# Shaping an antibody interface against a DUF2007 protein

The target was a DUF2007 domain-containing protein from Brevibacillus, and the sequence used may represent a single domain of it.

Target sequence: MDKSFYYSVDRSLVGQYRSMLELMKIPYVVETPVALLKDGANQVVIVFPNMPVKLYGMVRKLFKKDGLPYHK

The binder was an antibody Fv, made of a heavy-chain and a light-chain variable domain.

Starting sequences: VH: EVQLVESGGGLVKPGGSLRLSCAASGFTSKNYFISWVRQTPEKRLEWVATIFTLSIFEYFPDSVQGRFTISRDNAKNSLYLQMNSLRAEDTAVYYCARYKRHSGTMILASWGQGTTVTVSS VL: DIVMTQTPLSLSVTPGQPASISCKSSQSLERNNGVSYLNWYLQKPGQSPQLLIYLDSKRASGVPDRFSGSGSGTDFTLKISRVEAEDVGVYYCLQSLQLPYTFGGGTKVEIK

Predicted structure:
């Protein structure tokens, strides 16, 4: 999977986001980058590939904001 | 066995409001999806809303967006569909239905008996 | 939105004879994993819809094997090998590939 953008979310909410993404058939991976350990072990990132604008609109609606660019 | 019971339907004038209830029994888990599906007098089925029961996400199609909201009462194991600014085209039998996981995906499987909403002058 | 078109609108069948219902989608319902997100429901008179077939061809629990689903891409078929009196009602297909999920218009099956 290419990696294009991400959202940082509370670890306690990851299961809920994953369940909705699976229902919506949206590809994703969950990561715990070292850079996020600075804010404690309570956060993870959900990473997404490039996708059509309509599909991104659904993701944006789920997270209620734009994603941040995934570098590397 | 999971059972779903809808209630709260009735006759209302255009512009009015109703609150439908979906009571679930036989569930032991708090983590599940419920959808509202409505059936028009012409017998068309329309998907109306989905919620994950922990309430981090709701999805509504454009036809009801901004007019319908969902809430829940965990103590009563119930979901509520608040319908505002009702129009004649909202006249339908409203079902709540839950998803079951089959072959690694969520399938809309268990439906309640439905509750009738009539929007008429 | 994905448009689902069912044919025929109604079907009158002699008991014991086969029946076939078509469902066509405005775009492919198949994902890269080869799975088609097309489901079939039956609404018997006076009842709520019940799941018959999920993911194109898989029968739900308790559904007799006279019901079978097949298809790929945009074209899907529900077959009843021998129609019985208890099979009367309205049959609906549903795409569950992308939101909003959309139903076909329904096919009424009657015994003549």
């Amino acid at each position: 999977m290419d990696k294009s953008f991400y959202y940082s979310v509370d670890r306690s909410l990851v299961g809920q986001y994953r369940s909705m993404l699976e229902l919506m058939k949206i590809p994703y991976v969950v990561e715990t980058p070292v850079a996020l350990l600075k804010d404690g072990a309570n956060q993870v990132v959900i990473v997404f590939p490039n996708m059509p604008v309509k599909l991104y609109g659904m993701v944006r609606k789920l997270f209620k904001k734009d994603g941040l660019p995934y570098h590397k | 066995e999971v059972q779903l019971v809808e209630s709260g339907g009735g006759l209302v004038k255009p512009g009015g409001s109703l609150r439908l209830s979906c009571a679930a029994s036989g569930f032991t888990s708090k983590n599940y999806f419920i959808s509202w599906v409505r059936q028009t007098p012409e017998k068309r089925l329309e998907w109306v809303a989905t919620i994950f029961t922990l309430s981090i996400f709701e999805y509504f199609p454009d036809s009801v967006q901004g007019r319908f909201t969902i809430s829940r009462d965990n103590a009563k194991n119930s979901l509520y569909l608040q319908m505002n600014s009702l129009r004649a085209e909202d006249t339908a039998v409203y079902y709540c239905a839950r998803y079951k996981r089959h072959s690694g995906t969520m399938i809309l499987a268990s439906w309640g008996q439905g509750t009738t909403v009539t929007v008429s002058s | 939105d994905i448009v689902m078109t069912q044919t025929p609108l109604s079907l009158s069948v002699t008991p014991g004879q086969p029946a076939s219902i078509s469902c066509k989608s405005s775009q492919s319902l198949e994902r890269n994993n080869g799975v088609s997100y097309l489901n079939w429901y039956l609404q018997k008179p006076g009842q709520s819809p019940q799941l018959l077939i999920y993911l194109d061809s898989k029968r739900a629990s308790g559904v007799p094997d006279r019901f079978s689903g097949s298809g790929s891409g945009t074209d899907f078929t529900l077959k009843i090998s021998r129609v019985e009196a208890e099979d009367v009602g309205v049959y609906y297909c549903l795409q569950s590939l992308q939101l909003p999920y959309t139903f076909g218009g329904g096919t009424k099956v009657e015994i003549k």

The site on the target was largely helical. One stretch ran from Leu13 to Met24 and mixed the nonpolar Met20 and Leu23 with polar neighbours such as Gln16, Ser19 and Glu22. Another supplied Met58, Lys61 and Leu62, while Lys25 and Lys64 lay in loops.

Each candidate was made from the baseline, the best design up to that point, and compared with it. All structures and binding outcomes were computed, and none came from measurement. Residues are numbered sequentially along each chain, not by an antibody convention.

## The light-chain CDR3 and heavy-chain CDR2 loops

The first candidate changed light-chain serine 96 and leucine 97 to glutamine. Ser96 had made a backbone hydrogen bond to target Lys25, while Leu97 had only grazed Met24 and Lys25. The prediction flagged the pair as probably binding more loosely than the baseline, and it was dropped. No reliable pose emerged, so the contacts could not explain why.

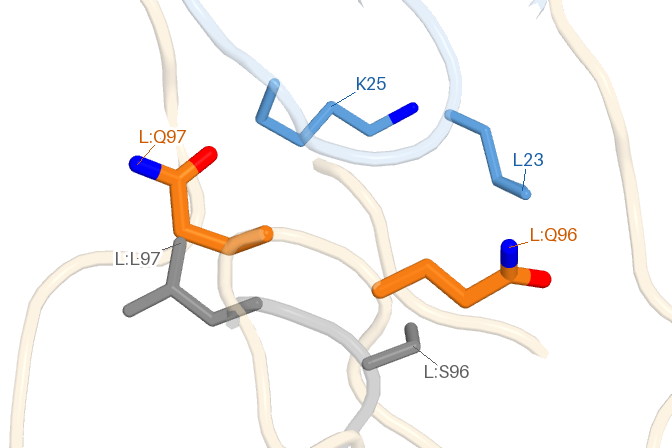
Light-chain serine 96 and leucine 97 to glutamine near target Leu23 and Lys25, with old side chains gray, new ones orange and target residues blue. In every panel, a dashed line is a polar contact in that particular model; some don't hold up in repeat predictions, and the text doesn't count them.

The next candidate combined heavy-chain leucine 54 to tyrosine with light-chain tyrosine 101 to arginine. Leu54 had rested against target Gln16, and Tyr101 had hydrogen-bonded to the backbone of target Leu23. Per the model, the substitutions probably impaired recognition, and the baseline stood. The pose was uncertain, but arginine may have been a poor replacement for a hydroxyl held in place by a rigid ring.

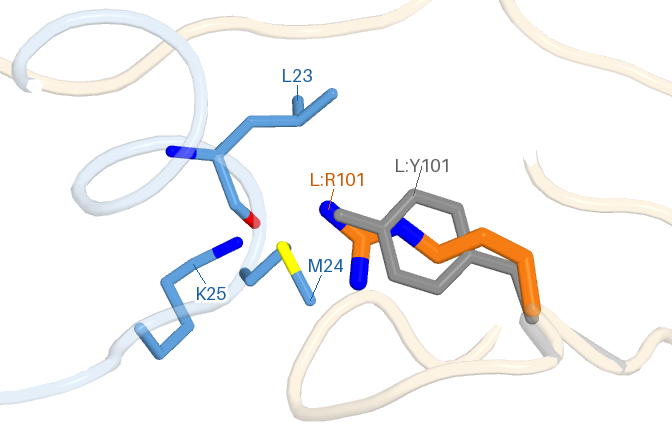
Light-chain tyrosine 101 to arginine, overlaid on the earlier pose beside target Leu23, Met24 and Lys25.

Heavy-chain phenylalanine 52 and light-chain leucine 99 were then both changed to glutamine. Phe52 had contacted target Gln16 and Ser19, and Leu99 had lain against Met24 and Met58. According to the structural model, binding decreased, and neither substitution was kept. The complex could not be placed with confidence, although polar amides would plausibly pack less well than the hydrophobic groups they replaced.

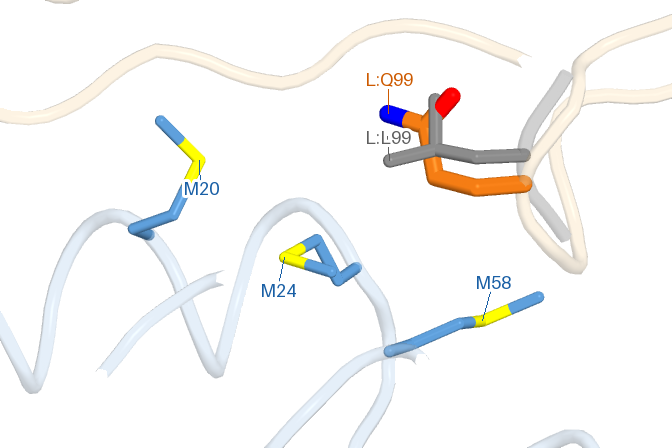
Light-chain leucine 99 to glutamine, with target Met20, Met24 and Met58.

Another candidate changed heavy-chain leucine 54 to tryptophan and light-chain tyrosine 101 to alanine, again at the contacts with target Gln16 and the Leu23 backbone. It was flagged as a probably looser binder in the prediction and set aside. There was no dependable pose to inspect. Alanine lacks the hydrogen-bonding hydroxyl, but the bulk of tryptophan could also have contributed.

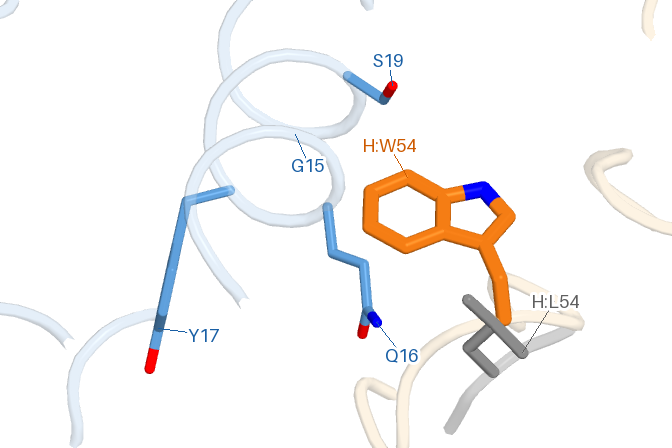
Heavy-chain leucine 54 to tryptophan, overlaid on the earlier pose near target Gly15, Gln16, Tyr17 and Ser19.

## The heavy-chain loops along the helix

In heavy-chain CDR1, asparagine 31 to glutamate was paired with phenylalanine 33 to isoleucine. Asn31 had made no persistent contact, whereas Phe33 had covered target Ser19, Met20 and Leu23. Per the model, recognition was probably enhanced, and both substitutions entered the baseline.

Ile33 covered the same residues, and Glu31 had no stable partner. Heavy-chain Arg101 gained a hydrogen bond to target Ser19 and light-chain Tyr101 settled against Leu23, while heavy-chain Phe52 and Ile56 left Ser19 and Gln16, respectively. The smaller isoleucine may have let neighbouring loops seat differently, though its effect was not isolated.

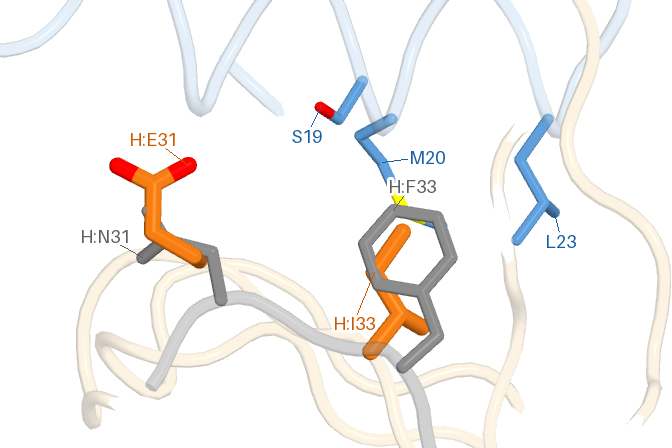
Heavy-chain phenylalanine 33 to isoleucine and asparagine 31 to glutamate, with target Ser19, Met20 and Leu23.

Next came heavy-chain threonine 53 to proline in CDR2 and tyrosine 99 to tryptophan in CDR3. Thr53 had lacked a steady contact, and Tyr99 had touched target Leu23. According to the structural model, the pair increased binding, and both were carried forward.

Pro53 now met target Gln16 and Met20, and Trp99 stayed on Leu23. Heavy-chain Phe52 exchanged Gln16 for Met24, and Leu54 reached Leu13 and Tyr17, although heavy-chain Phe57 lost Met20 and Arg101 lost its bond to Ser19. Proline restricts the backbone and may have shaped the loop to fit the helix, but the larger ring of tryptophan could equally have helped.

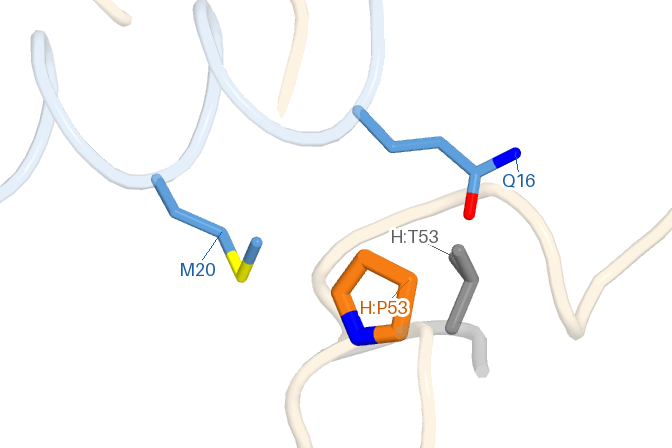
Heavy-chain threonine 53 to proline, with target Gln16 and Met20.

The following candidate changed heavy-chain phenylalanine 52 to tyrosine and leucine 54 to lysine. Phe52 by then sat against target Met20, Leu23 and Met24. Leu54 touched Leu13, Gln16 and Tyr17 and made a backbone hydrogen bond to Lys64. The prediction flagged this candidate as probably far looser, and it was rejected. No trustworthy pose was obtained, but a hydroxyl or a charge would likely be costly to bury in such nonpolar surroundings.

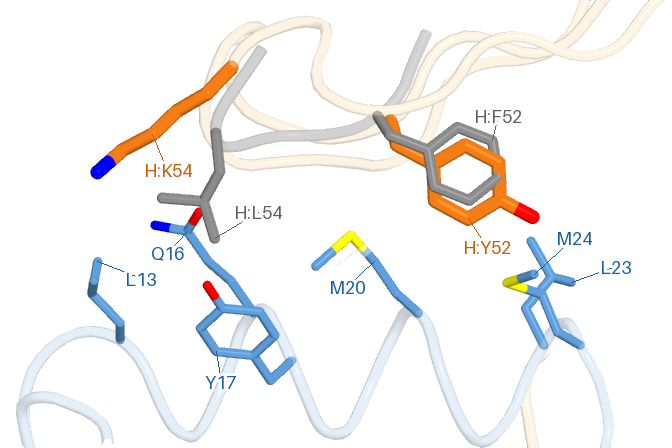
Heavy-chain phenylalanine 52 to tyrosine and leucine 54 to lysine, with target Leu13, Gln16, Tyr17, Met20, Leu23 and Met24.

## Contacts from target Gln16 to Lys25

Light-chain tyrosine 37 to asparagine, in CDR1, was tried with light-chain tyrosine 101 to glycine. Tyr37 had leaned on target Lys25. Tyr101 had packed against Leu23 and hydrogen-bonded to both its backbone and Lys25. Per the model, the pair probably impaired recognition, so the baseline was retained. Asn37 scarcely reached Lys25, Gly101 held no lasting contact, and heavy-chain Leu54 lost target Gln16. Removing both rings probably left the end of the helix poorly supported.

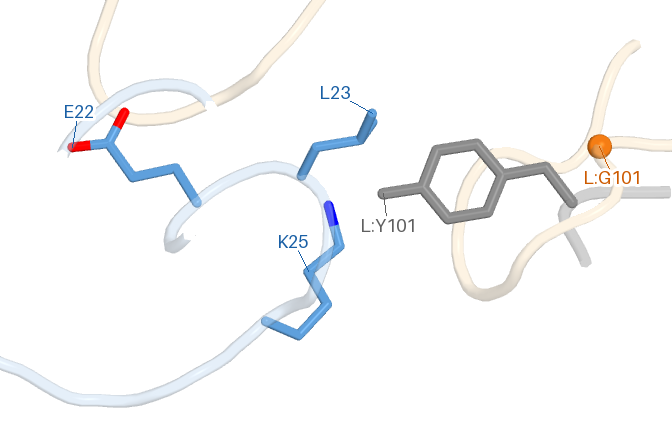
Light-chain tyrosine 101 to glycine, with target Glu22, Leu23 and Lys25.

Heavy-chain phenylalanine 52 to leucine was tested alone, replacing the ring that spanned target Met20, Leu23 and Met24. According to the structural model, binding decreased sharply, and Phe52 stayed.

Leu52 retained only Met20. Heavy-chain Glu31, Pro53 and Leu54 lost contacts with target Gln16, Met20 and Leu13, respectively. New contacts from heavy-chain Phe57 to Met20 and light-chain Leu99 to Met58 did not compensate. Hydrophobicity alone was apparently insufficient here, where the breadth of the ring seemed to matter.

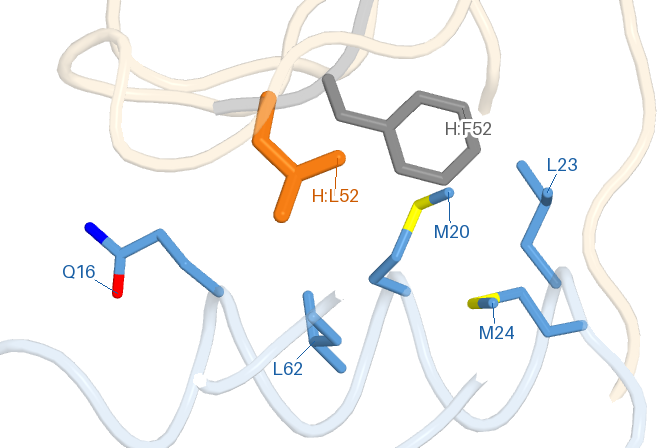
Heavy-chain phenylalanine 52 to leucine, with target Gln16, Met20, Leu23, Met24 and Leu62.

Heavy-chain leucine 54 to asparagine was then combined with light-chain tyrosine 37 to aspartate. Leu54 had contacted target Leu13, Gln16, Tyr17 and Lys64, and Tyr37 had contacted Lys25. Predicted binding was flagged as probably indistinguishable from the baseline, which remained in place.

Asn54 hydrogen-bonded to Gln16, and heavy-chain Ile56 picked up Lys64. Asp37 only brushed Lys25, which now lay near the like charge of light-chain Arg31. The new contacts may have offset the lost packing. This tolerance also suggested that Tyr101 had been the greater loss when both light-chain tyrosines were replaced.

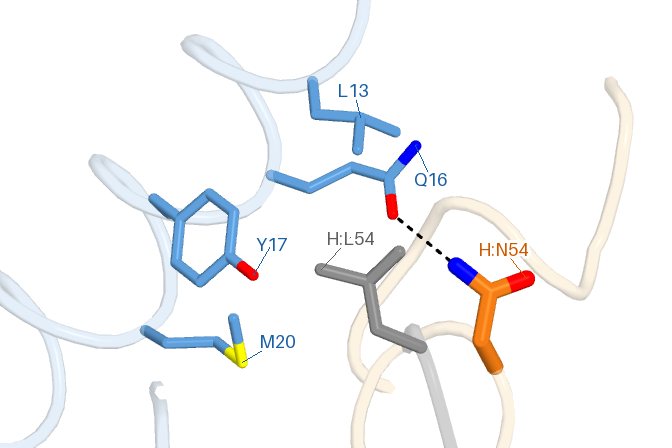
Heavy-chain leucine 54 to asparagine, with target Leu13, Gln16, Tyr17 and Met20.

## Light-chain CDR3 at the end of the helix

Light-chain leucine 99 to tryptophan enlarged a residue that, in this baseline, touched only target Met24. Per the model, the substitution probably enhanced recognition, and it was adopted. Trp99 reached Leu23 as well as Met24, suggesting that the broad indole covered more of the nonpolar patch than leucine could.

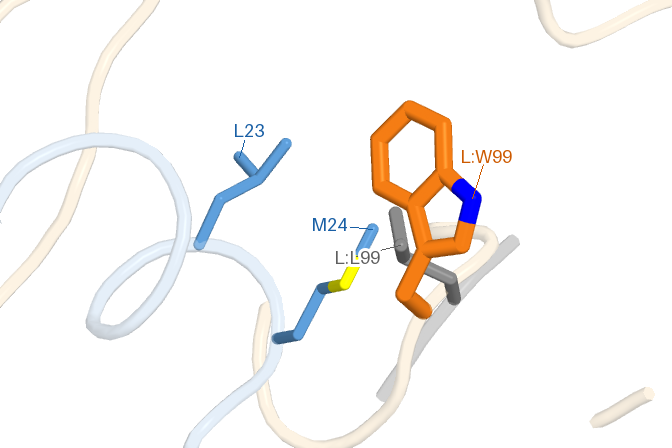
Light-chain leucine 99 to tryptophan, with target Leu23 and Met24.

In the same loop, serine 96 to glutamine was paired with tyrosine 101 to leucine. Ser96 had made its backbone bond to target Lys25, and Tyr101 had engaged both Leu23 and Lys25. According to the structural model, binding fell greatly, and the candidate was discarded.

Gln96 preserved the backbone bond and light-chain Leu97 added one to Lys25, but Leu101 found no stable contact. Light-chain Trp99 lost target Met24, and heavy-chain Arg101 lost its packing against Arg18 and Ser19. The missing tyrosine ring and hydroxyl were the likelier cause, although Gln96 had also appeared in an earlier unfavourable pair.

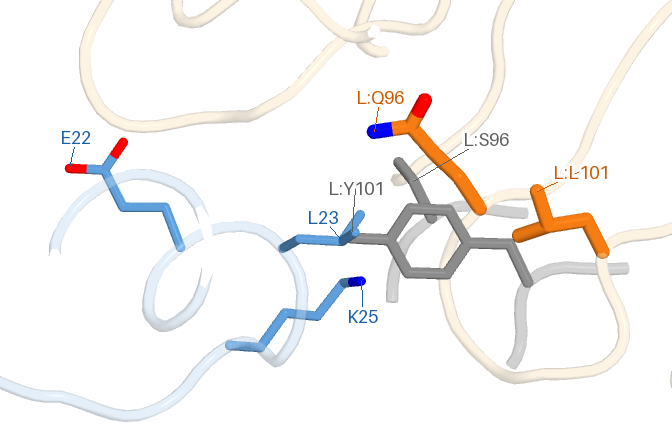
Light-chain tyrosine 101 to leucine and serine 96 to glutamine, with target Glu22, Leu23 and Lys25.

## Around target Met58 and Leu62

Heavy-chain isoleucine 56 to lysine came with light-chain leucine 97 to valine. Ile56 had lain against target Met20 and Leu62, while Leu97 had skimmed Lys25. The prediction flagged the pair as probably binding more tightly, and both joined the baseline. Lys56 made no steady contact, Val97 remained marginal, and heavy-chain Ser55 now met Leu62. These contacts did not readily explain the gain.

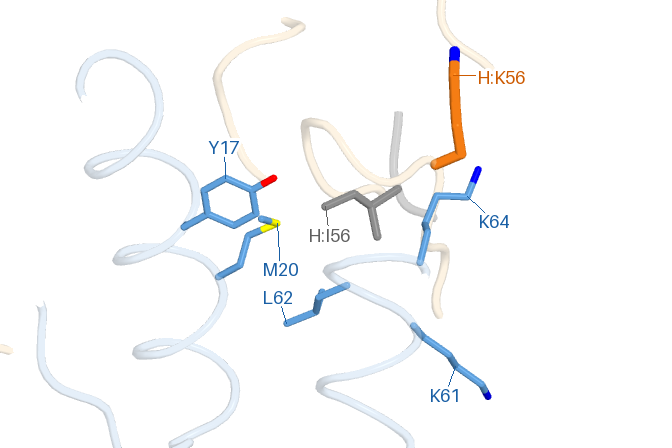
Heavy-chain isoleucine 56 to lysine, with target Tyr17, Met20, Lys61, Leu62 and Lys64.

Light-chain tryptophan 99 to isoleucine replaced a ring that now contacted target Leu23, Met24 and Met58. Per the model, recognition was probably impaired, and tryptophan was kept. Ile99 touched only Met24. At target Lys25, light-chain Tyr37 lost its contact and Tyr101 traded a hydrogen bond for packing. Like leucine, isoleucine seemed too small to span the patch.

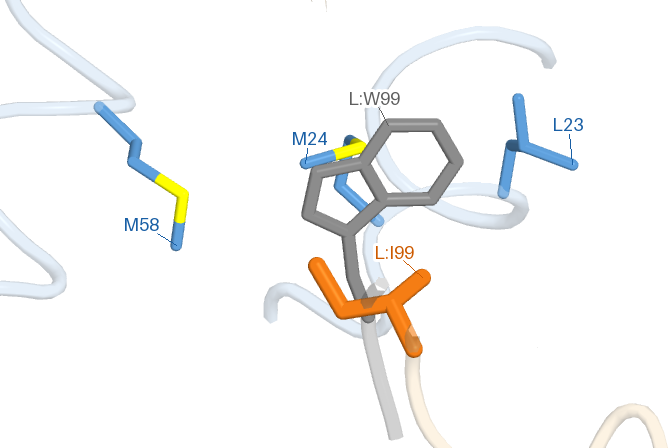
Light-chain tryptophan 99 to isoleucine, with target Leu23, Met24 and Met58.

Heavy-chain phenylalanine 52 to leucine was also combined with heavy-chain serine 55 to histidine. Phe52 had covered target Met20, Leu23 and Met24, and Ser55 had touched Leu62. According to the structural model, the pair decreased binding, leaving the baseline unchanged.

His55 packed against and hydrogen-bonded to target Tyr17 and made a backbone bond to Lys64, while Leu52 touched Gln16 and Met20. Heavy-chain Phe57 gained Met20, but Glu31 lost Gln16 and Pro53 lost both Gln16 and Met20. The histidine contacts apparently could not make up for the absent phenyl ring.

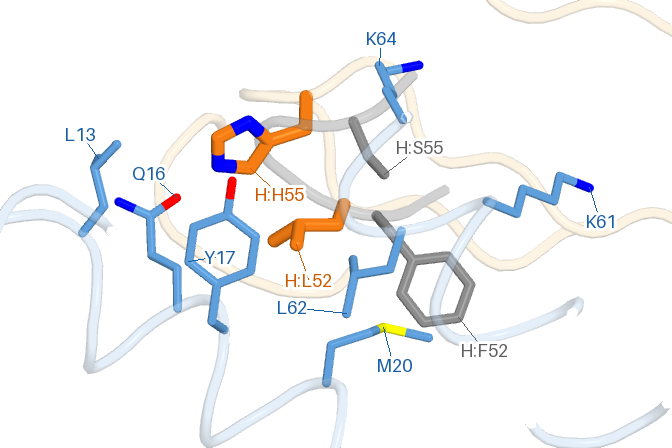
Heavy-chain phenylalanine 52 to leucine and serine 55 to histidine, with target residues including Gln16, Tyr17, Met20, Leu62 and Lys64.

## The whole interface

The best design carried heavy-chain Glu31, Ile33, Pro53, Lys56 and Trp99, together with light-chain Val97 and Trp99. It was predicted to bind far better than the starting design, and its interface was modelled with confidence.

Final sequences: VH: EVQLVESGGGLVKPGGSLRLSCAASGFTSKEYIISWVRQTPEKRLEWVATIFPLSKFEYFPDSVQGRFTISRDNAKNSLYLQMNSLRAEDTAVYYCARWKRHSGTMILASWGQGTTVTVSS VL: DIVMTQTPLSLSVTPGQPASISCKSSQSLERNNGVSYLNWYLQKPGQSPQLLIYLDSKRASGVPDRFSGSGSGTDFTLKISRVEAEDVGVYYCLQSVQWPYTFGGGTKVEIK

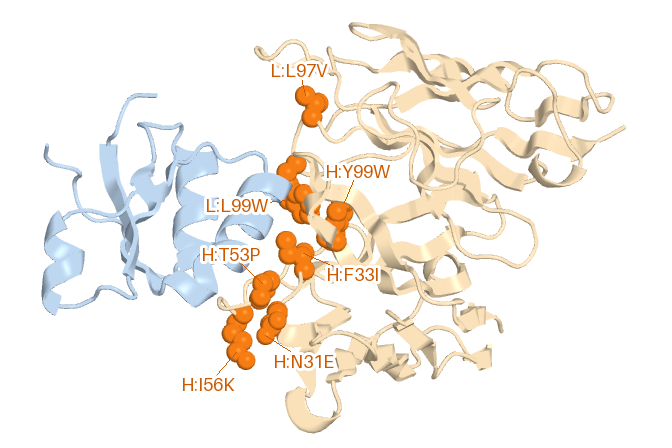
The final complex, with the target pale blue, the binder pale orange and side chains that differ from the start as orange spheres.

The predictions favoured broad nonpolar coverage of target Met20, Leu23 and Met24. Single substitutions gave the clearest support to phenylalanine at heavy-chain 52 and tryptophan at light-chain 99. Heavy-chain Ile33, Pro53 and Trp99 added to this surface, though each arrived as part of a pair.

At the polar border, the favoured designs kept light-chain Tyr101 bonded to target Lys25 and the Leu23 backbone. Every candidate lacking it fared worse, always with another substitution present. Heavy-chain Arg101 formed a salt bridge with target Glu22 but was never varied. Light-chain 37 and 97 and heavy-chain 54 and 56 tolerated some changes.

The predictions argued against smaller aliphatic or more polar side chains at heavy-chain 52 and light-chain 99, and against giving up the tyrosine at light-chain 101. They favoured aromatic rings over the hydrophobic centre of the site, with hydrogen bonds and charges at its edge.